Editing a nanobody against an archaeal PRD domain-containing protein

The target is a PRD domain-containing protein from a Candidatus Aenigmatarchaeota archaeon, and the sequence used may be just one domain of it. The binder is a 116-residue nanobody, numbered sequentially rather than by an antibody scheme. All structures and binding effects here are computed predictions, not measurements.

Target sequence: MRSQEIAQILFNKLQTKSILITLNAIEYLRLKLKGLEPEVHLNEEKEIIDIIESHINNLTNIEKEEILFSLYTILFSLAQKISQRVGAG

Starting binder: EVQLVESGGGLVQAGGSLRLSCAASGSVTNILSVGWYRQAPGKQRVVVASILLGIAILYSNSVKGRFTISRDNAKNTVYLQMNSLKPEDTAVYYCWLDLMDGADYWGQGTQVTVSS

Structure prediction before any mutation:
Amino acid sequence: MRSQEIAQILFNKLQTKSILITLNAIEYLRLKLKGLEPEVHLNEEKEIIDIIESHINNLTNIEKEEILFSLYTILFSLAQKISQRVGAG
Amino acid sequence: EVQLVESGGGLVQAGGSLRLSCAASGSVTNILSVGWYRQAPGKQRVVVASILLGIAILYSNSVKGRFTISRDNAKNTVYLQMNSLKPEDTAVYYCWLDLMDGADYWGQGTQVTVSS
Repeated sequence: MRSQEIAQILFNKLQTKSILITLNAIEYLRLKLKGLEPEVHLNEEKEIIDIIESHINNLTNIEKEEILFSLYTILFSLAQKISQRVGAG
Repeated sequence: EVQLVESGGGLVQAGGSLRLSCAASGSVTNILSVGWYRQAPGKQRVVVASILLGIAILYSNSVKGRFTISRDNAKNTVYLQMNSLKPEDTAVYYCWLDLMDGADYWGQGTQVTVSS
């Protein structure tokens, strides 16, 4: 499955970025694929979007959706941990 | 299984306020994101406001400072408080709900009309 391989490559490239901004960038791209028009609010968010797009721009929309979900799944435990800390605070 | 129902739209004069509600029926856990988008006739579906993971709140630049998104976990309801309304805010407003397991849900929409 090529989608999981690409998602792992992207995860490795994005590990030094803010987790929340990375999740915002993934959400931006996911919403675009669903036909919505989100906005980009931060330069770091734009950088992450550009990195992801450079790896998926020649793929079908189905493949793009699979990669974005796979990348989110790799980040899932960190996203859940952040949500738990906010709920506890 | 999960259904989203928007309410609170209507006709209001410029400068006025409305509060939109999006109630989720059913059991909702592990929320990835919730938000609002709007579509005016002949226009694109523009994201207005969103909450990611219950902590990251984002607004479009056109509504920042005027609109406030919030959530009441006890009622499984997300709100959009819209203040200082302008005619360009006229649109059908829709909510969405994404879960961490990949499921997504979309509302049917509520009309907001702002007269000059």

The site on the target spans a helical stretch from L20 to K34, the following loop from G35 to H41, and a helical face bearing F69, Y72 and F76. The nanobody's CDR loops meet the helices, while its framework lies along the loop. Every edit is made to the binder's best version so far, called the template.

The first design combines S33R in CDR1 with D98K in CDR3. Binder S33 hydrogen-bonds to target E27, and D98 forms a salt bridge with target R30. According to the prediction, the pair makes the binder much worse at holding the target. No reliable pose emerges. Lysine could repel R30 and arginine could crowd the space beside E27, but the two effects cannot be separated.

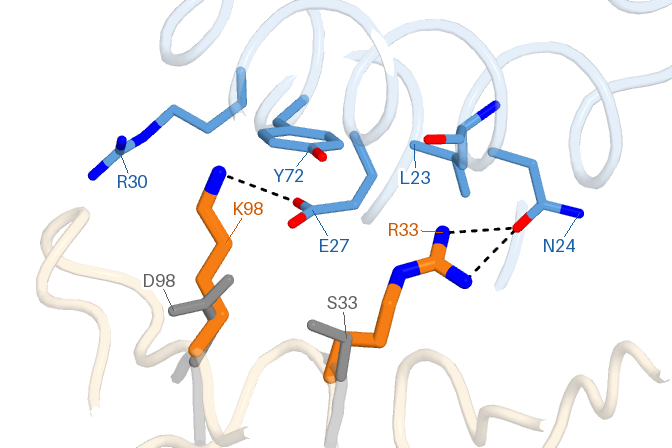
S33R and D98K near target E27 and R30, with old side chains in gray, new ones in orange and target residues in blue. Dashes in these pictures mark polar contacts in a single prediction; the discussion ignores those that don't recur across predictions.

Next is I55L in CDR2, where the isoleucine only grazes target L20. The edit may leave the binder about as potent as the template at binding the target. L55 rests against target F76, so one greasy side chain seems to serve as well as the other. The template is unchanged.

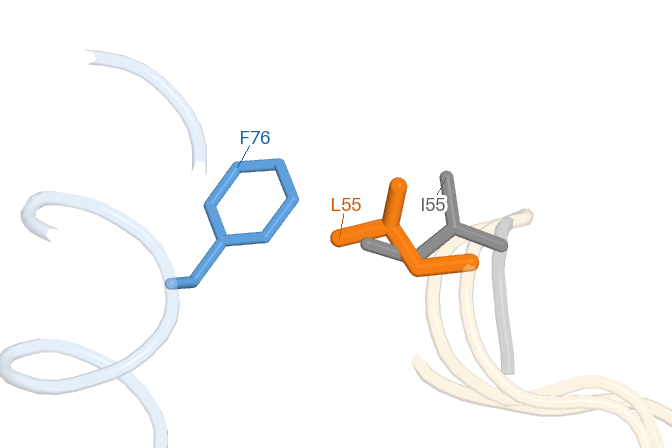
I55L beside target F76, with the old binder overlaid on the new pose.

L53F in CDR2 comes with D104N in CDR3. Binder L53 brushes target L23 and Y72, while D104 makes a salt bridge with target K34. In the model, this variant behaves as a severely compromised binder. Its placement is uncertain. Asparagine gives up the charge that pairs with K34, a plausible cost, though the bulkier ring at 53 could also be responsible.

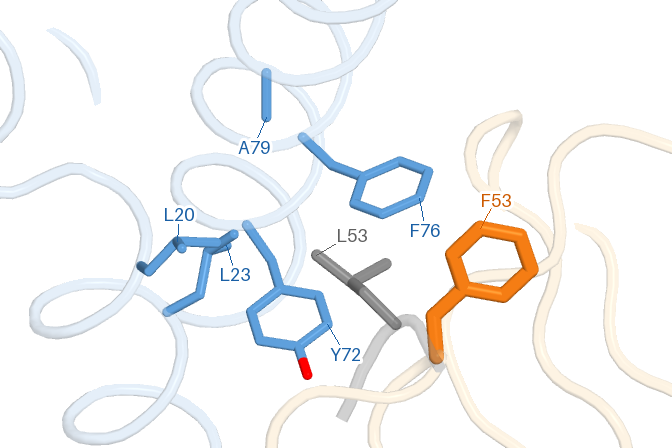
L53F among target L20, L23, Y72 and F76.

Two CDR3 edits follow, D101S and A103R. Binder D101 lightly touches target F69, and A103 has no lasting contact. With these edits, the binder likely ranks below the template. There is no dependable pose, and the old contacts explain little. Making the loop more positive may be unhelpful near target R30 and K34.

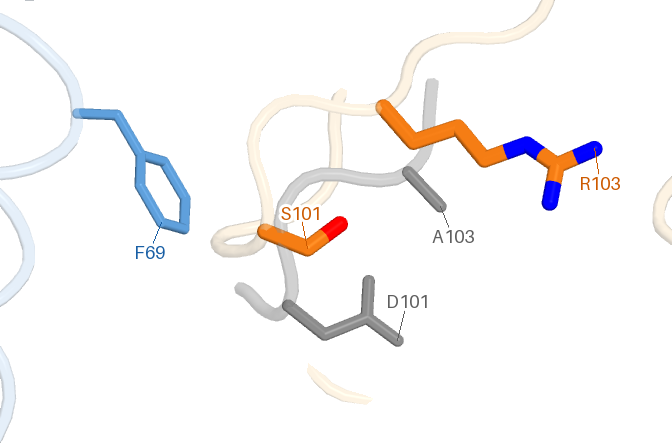
D101S and A103R near target F69, with the variant overlaid on the template's pose.

The next design joins S33F to G102Q. Binder S33 has its hydrogen bond to target E27, and G102 in CDR3 just reaches target F69. The prediction is that the binder becomes far worse at holding the target, and it finds no settled position. Like arginine earlier, phenylalanine puts a large group in place of a small hydroxyl, which suggests limited room at 33. Losing a flexible glycine could also strain CDR3.

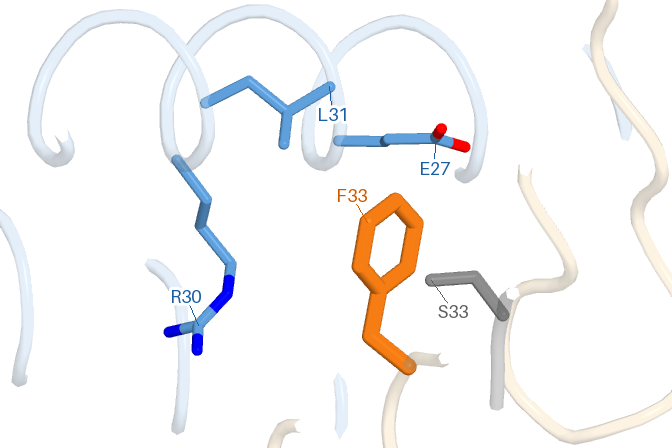
S33F facing target E27, R30 and L31.

M100L changes a CDR3 methionine that lies against target Y72. The edit may render the binder roughly equal to the template in binding potency. L100 leans on target F76 instead, apparently an even trade of one aromatic partner for another. Methionine stays.

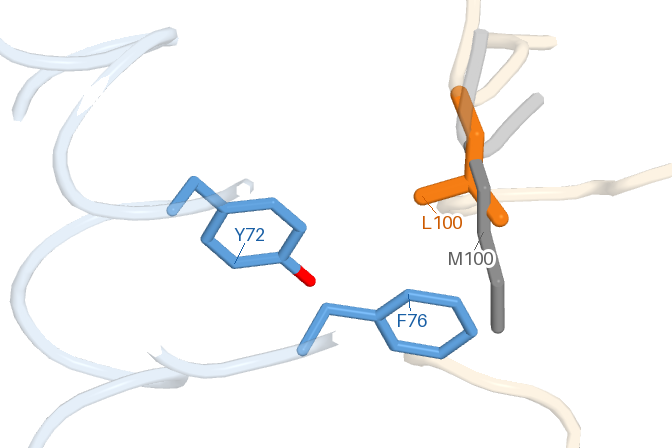
M100L beside target Y72 and F76.

L53D puts an acid in place of the CDR2 leucine that brushes target L23 and Y72. The variant is predicted to behave as an improved binder. D53 itself only skims target F76, but binder I55 now packs against that ring. A polar residue at 53 may let CDR2 settle more favorably, although the aspartate's own contacts do not account for the gain. This design becomes the template.

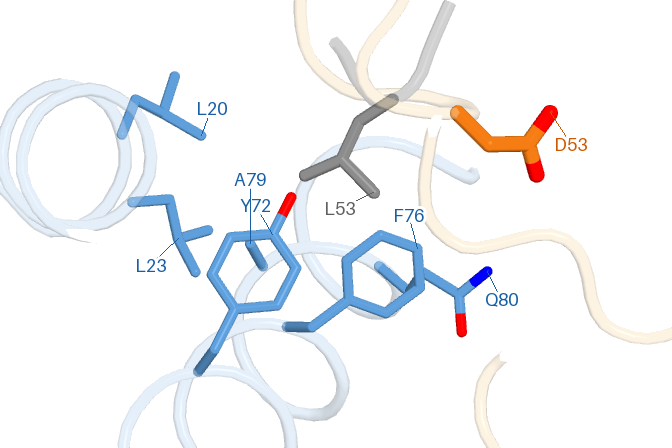
L53D near target L23, Y72, F76 and Q80.

On this template come I31V in CDR1 and L52F in CDR2. Binder I31 grazes target F76, and L52 sits against target N24, E27 and Y72. With both edits, the binder likely ranks alongside the template. V31 keeps no regular contact, while F52 spreads over target L23, I26, E27, R30 and Y72. Binder L32 gains packing on R30, and D53 packs against and hydrogen-bonds to Y72, but I55 and M100 both leave F76. Gains and losses may cancel, and neither edit is kept.

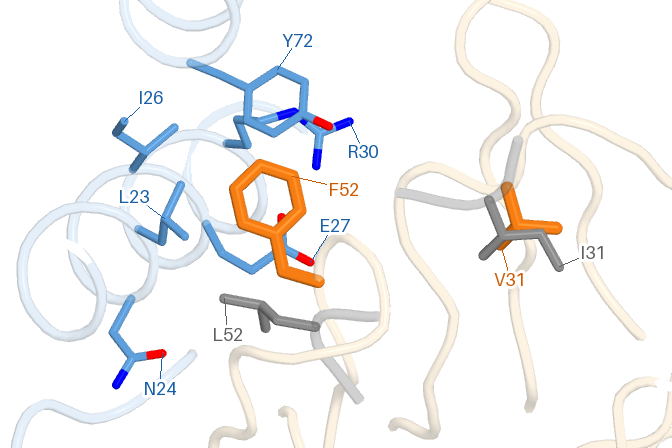
L52F and I31V, shown with target L23, I26, E27, R30 and Y72.

L52K replaces the same leucine, again starting from its contacts with target N24, E27 and Y72. According to the prediction, it makes the binder much worse at holding the target. K52 forms a salt bridge with E27 and touches target L23, but no longer packs on N24 or Y72. Binder I55 reaches target Q80, Y37 moves from target L36 to L31, and V47 loses both L36 and its backbone hydrogen bond to target E37. Accommodating a charge here seems to pull the framework partly off the target loop, at a cost the salt bridge does not repay.

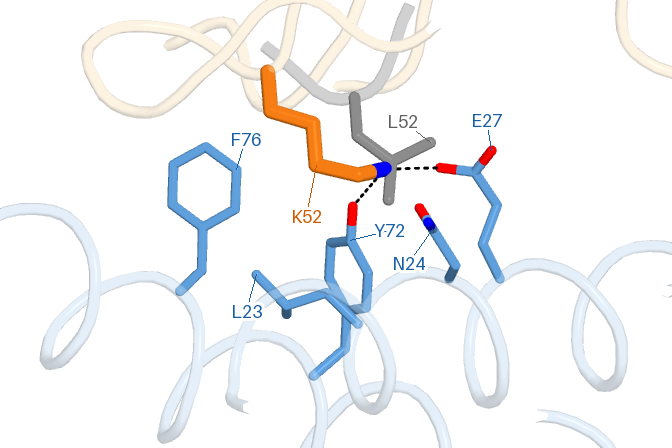
L52K among target L23, N24, E27 and Y72.

L52F returns, this time with V34M in CDR1. Binder V34 has no consistent target contact, and L52 lies on target N24, E27 and Y72. The pair may render the binder less potent than the template. F52 covers target L23, I26, E27 and Y72, while M34 stays off the target. Binder L32 picks up R30, S50 hydrogen-bonds to E27 and D53 to Y72, and M100 loses target F76. Since L52F was tolerated alongside I31V, suspicion falls on V34M.

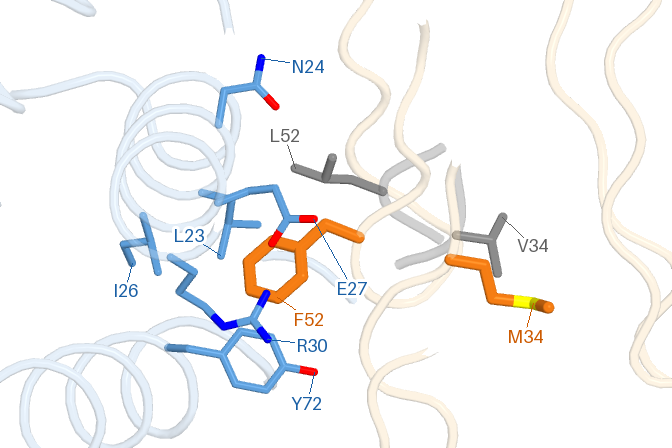
L52F and V34M, shown with target L23, I26, E27 and Y72.

D98N removes a charge from CDR3 with little change in shape. In the template, binder D98 forms salt bridges with target R30 and K34, though it also sits near the like-charged E27. The modelled variant behaves as a badly compromised binder, with no trustworthy pose. Attraction to the basic residues appears to outweigh any repulsion from E27, which also fits the earlier loss with D98K.

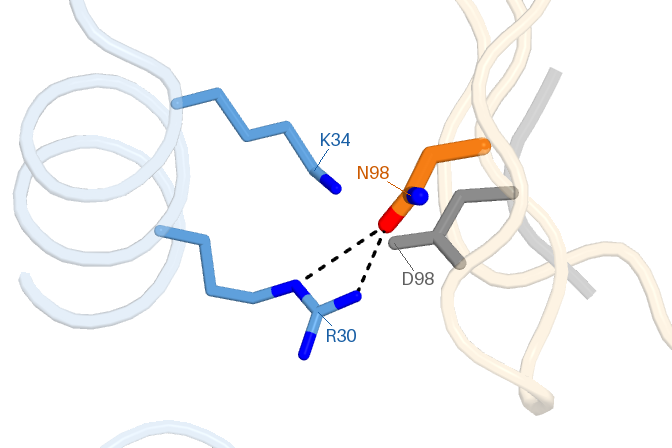
D98N facing target R30 and K34.

The next edits are L32D in CDR1 and D53S in CDR2. Binder L32 packs against target Y72 and F76, and D53 skims F76. With this pair, the binder likely ranks far below the template. The complex cannot be placed with confidence. A carboxylate is a poor substitute for leucine against aromatic rings, so L32D is the likelier cause, but D53S may contribute.

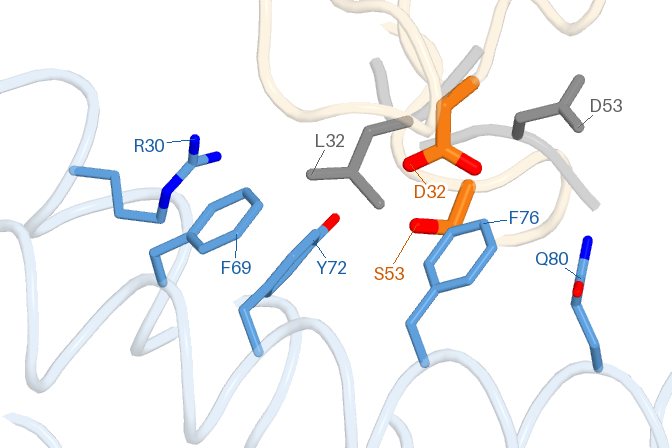
L32D and D53S near target R30, Y72 and F76, with the variant overlaid on the template's pose.

V34M is now made alone, at a position with no regular target contact. According to the prediction, it makes the binder worse at holding the target. M34 does not engage the target either. As before, binder L32 gains target R30, S50 bonds to E27, D53 bonds to Y72 and M100 leaves F76, and here I55 also loses target L23. The larger side chain probably acts from within the nanobody by shifting its loops, and it could explain the decline seen when paired with L52F.

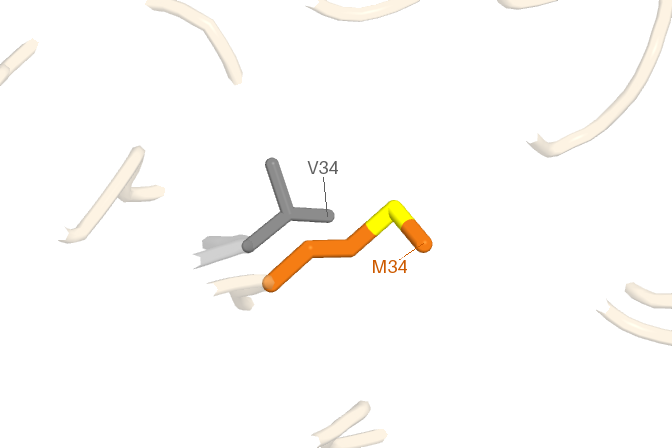
V34M, with no target residue close enough to be drawn.

L52G is paired with L99I in CDR3. Binder L52 rests on target N24, E27 and Y72, whereas L99 only brushes target F69. These edits may render the binder far less potent than the template, and no clear pose results. Glycine removes a well-packed side chain and loosens the backbone, which seems a more probable cause than the isomer swap at 99.

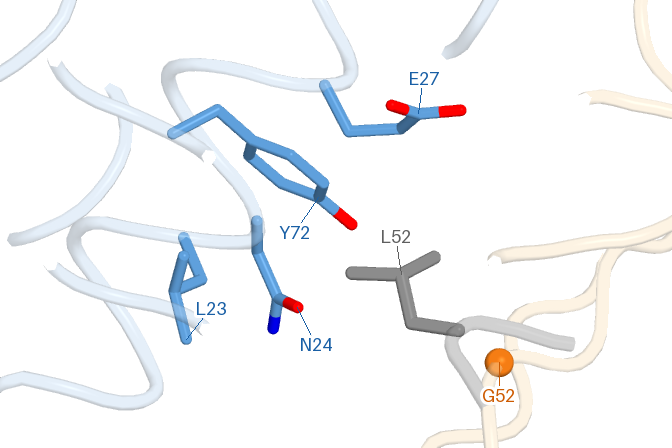
L52G near target L23, N24, E27 and Y72, with the variant overlaid on the template's pose.

L58G strips the side chain from a CDR2 leucine that packs against target N24. The variant is predicted to behave as a heavily compromised binder and has no reliable placement. The leucine may matter both for that packing and for steadying the strand beside binder Y59, which makes a backbone hydrogen bond with target H41.

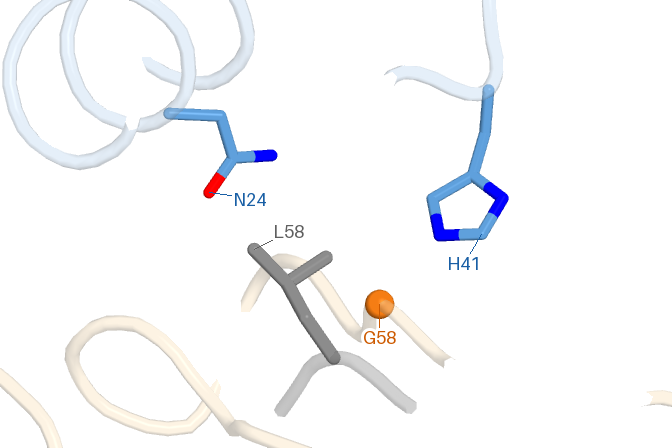
L58G beside target N24 and H41.

D53Q and G54D change adjacent CDR2 positions. Binder D53 skims target F76, and G54 makes no lasting contact. With these edits, the binder likely ranks far above the template. Q53 hydrogen-bonds to target Y72 and packs against both Y72 and F76, while D54 stays clear of the target and binder M100 loses F76. Glutamine's longer, neutral side chain plausibly suits this spot by lying along the rings while offering a polar tip. D54 might help shape the turn, so neither edit can take sole credit. Both are kept.

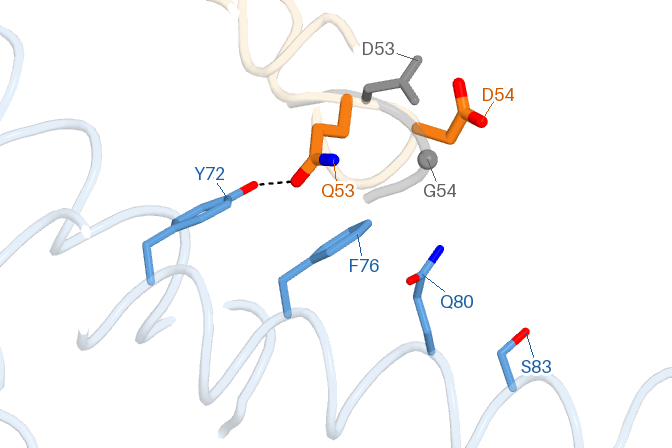
D53Q and G54D near target Y72, F76, Q80 and S83.

This last template is the best design overall. It differs from the start only by L53Q and G54D, has a confidently modelled interface, and is predicted to bind far better.

Final binder: EVQLVESGGGLVQAGGSLRLSCAASGSVTNILSVGWYRQAPGKQRVVVASILQDIAILYSNSVKGRFTISRDNAKNTVYLQMNSLKPEDTAVYYCWLDLMDGADYWGQGTQVTVSS

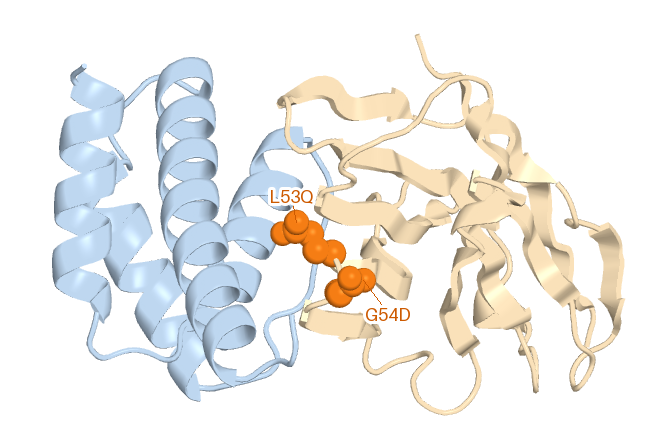
The final complex, with the target in pale blue, the binder in pale orange and the side chains that differ from the start as orange spheres.

The predictions favor a binder that answers the target's charged patch precisely. Aspartate at binder position 98, facing target R30 and K34, has the clearest support. D104 near K34 and a small hydrogen-bonding S33 near E27 also look worth keeping, though they were only changed in pairs. Around target L23, N24, Y72 and F76, the preference appears to be for hydrophobic side chains at binder 32, 52, 55, 58 and 100, with leucine an acceptable alternative at 55 and 100. Position 53 does best as glutamine, accompanied by aspartate at 54. Binder W96 and W106 cover target L31, K34 and L36, while the unedited framework residues Y37, R45 and V47, along with Y59 to N61, hold the target loop through packing and backbone hydrogen bonds.

The predictions argue against neutralizing D98, placing lysine at 52, cutting L58 to glycine or enlarging V34 to methionine. Less certainly, they disfavor bulk at 33, an acid at 32, glycine at 52 and added positive charge in CDR3. A new salt bridge or hydrogen bond does not by itself raise predicted binding, particularly when it displaces existing packing.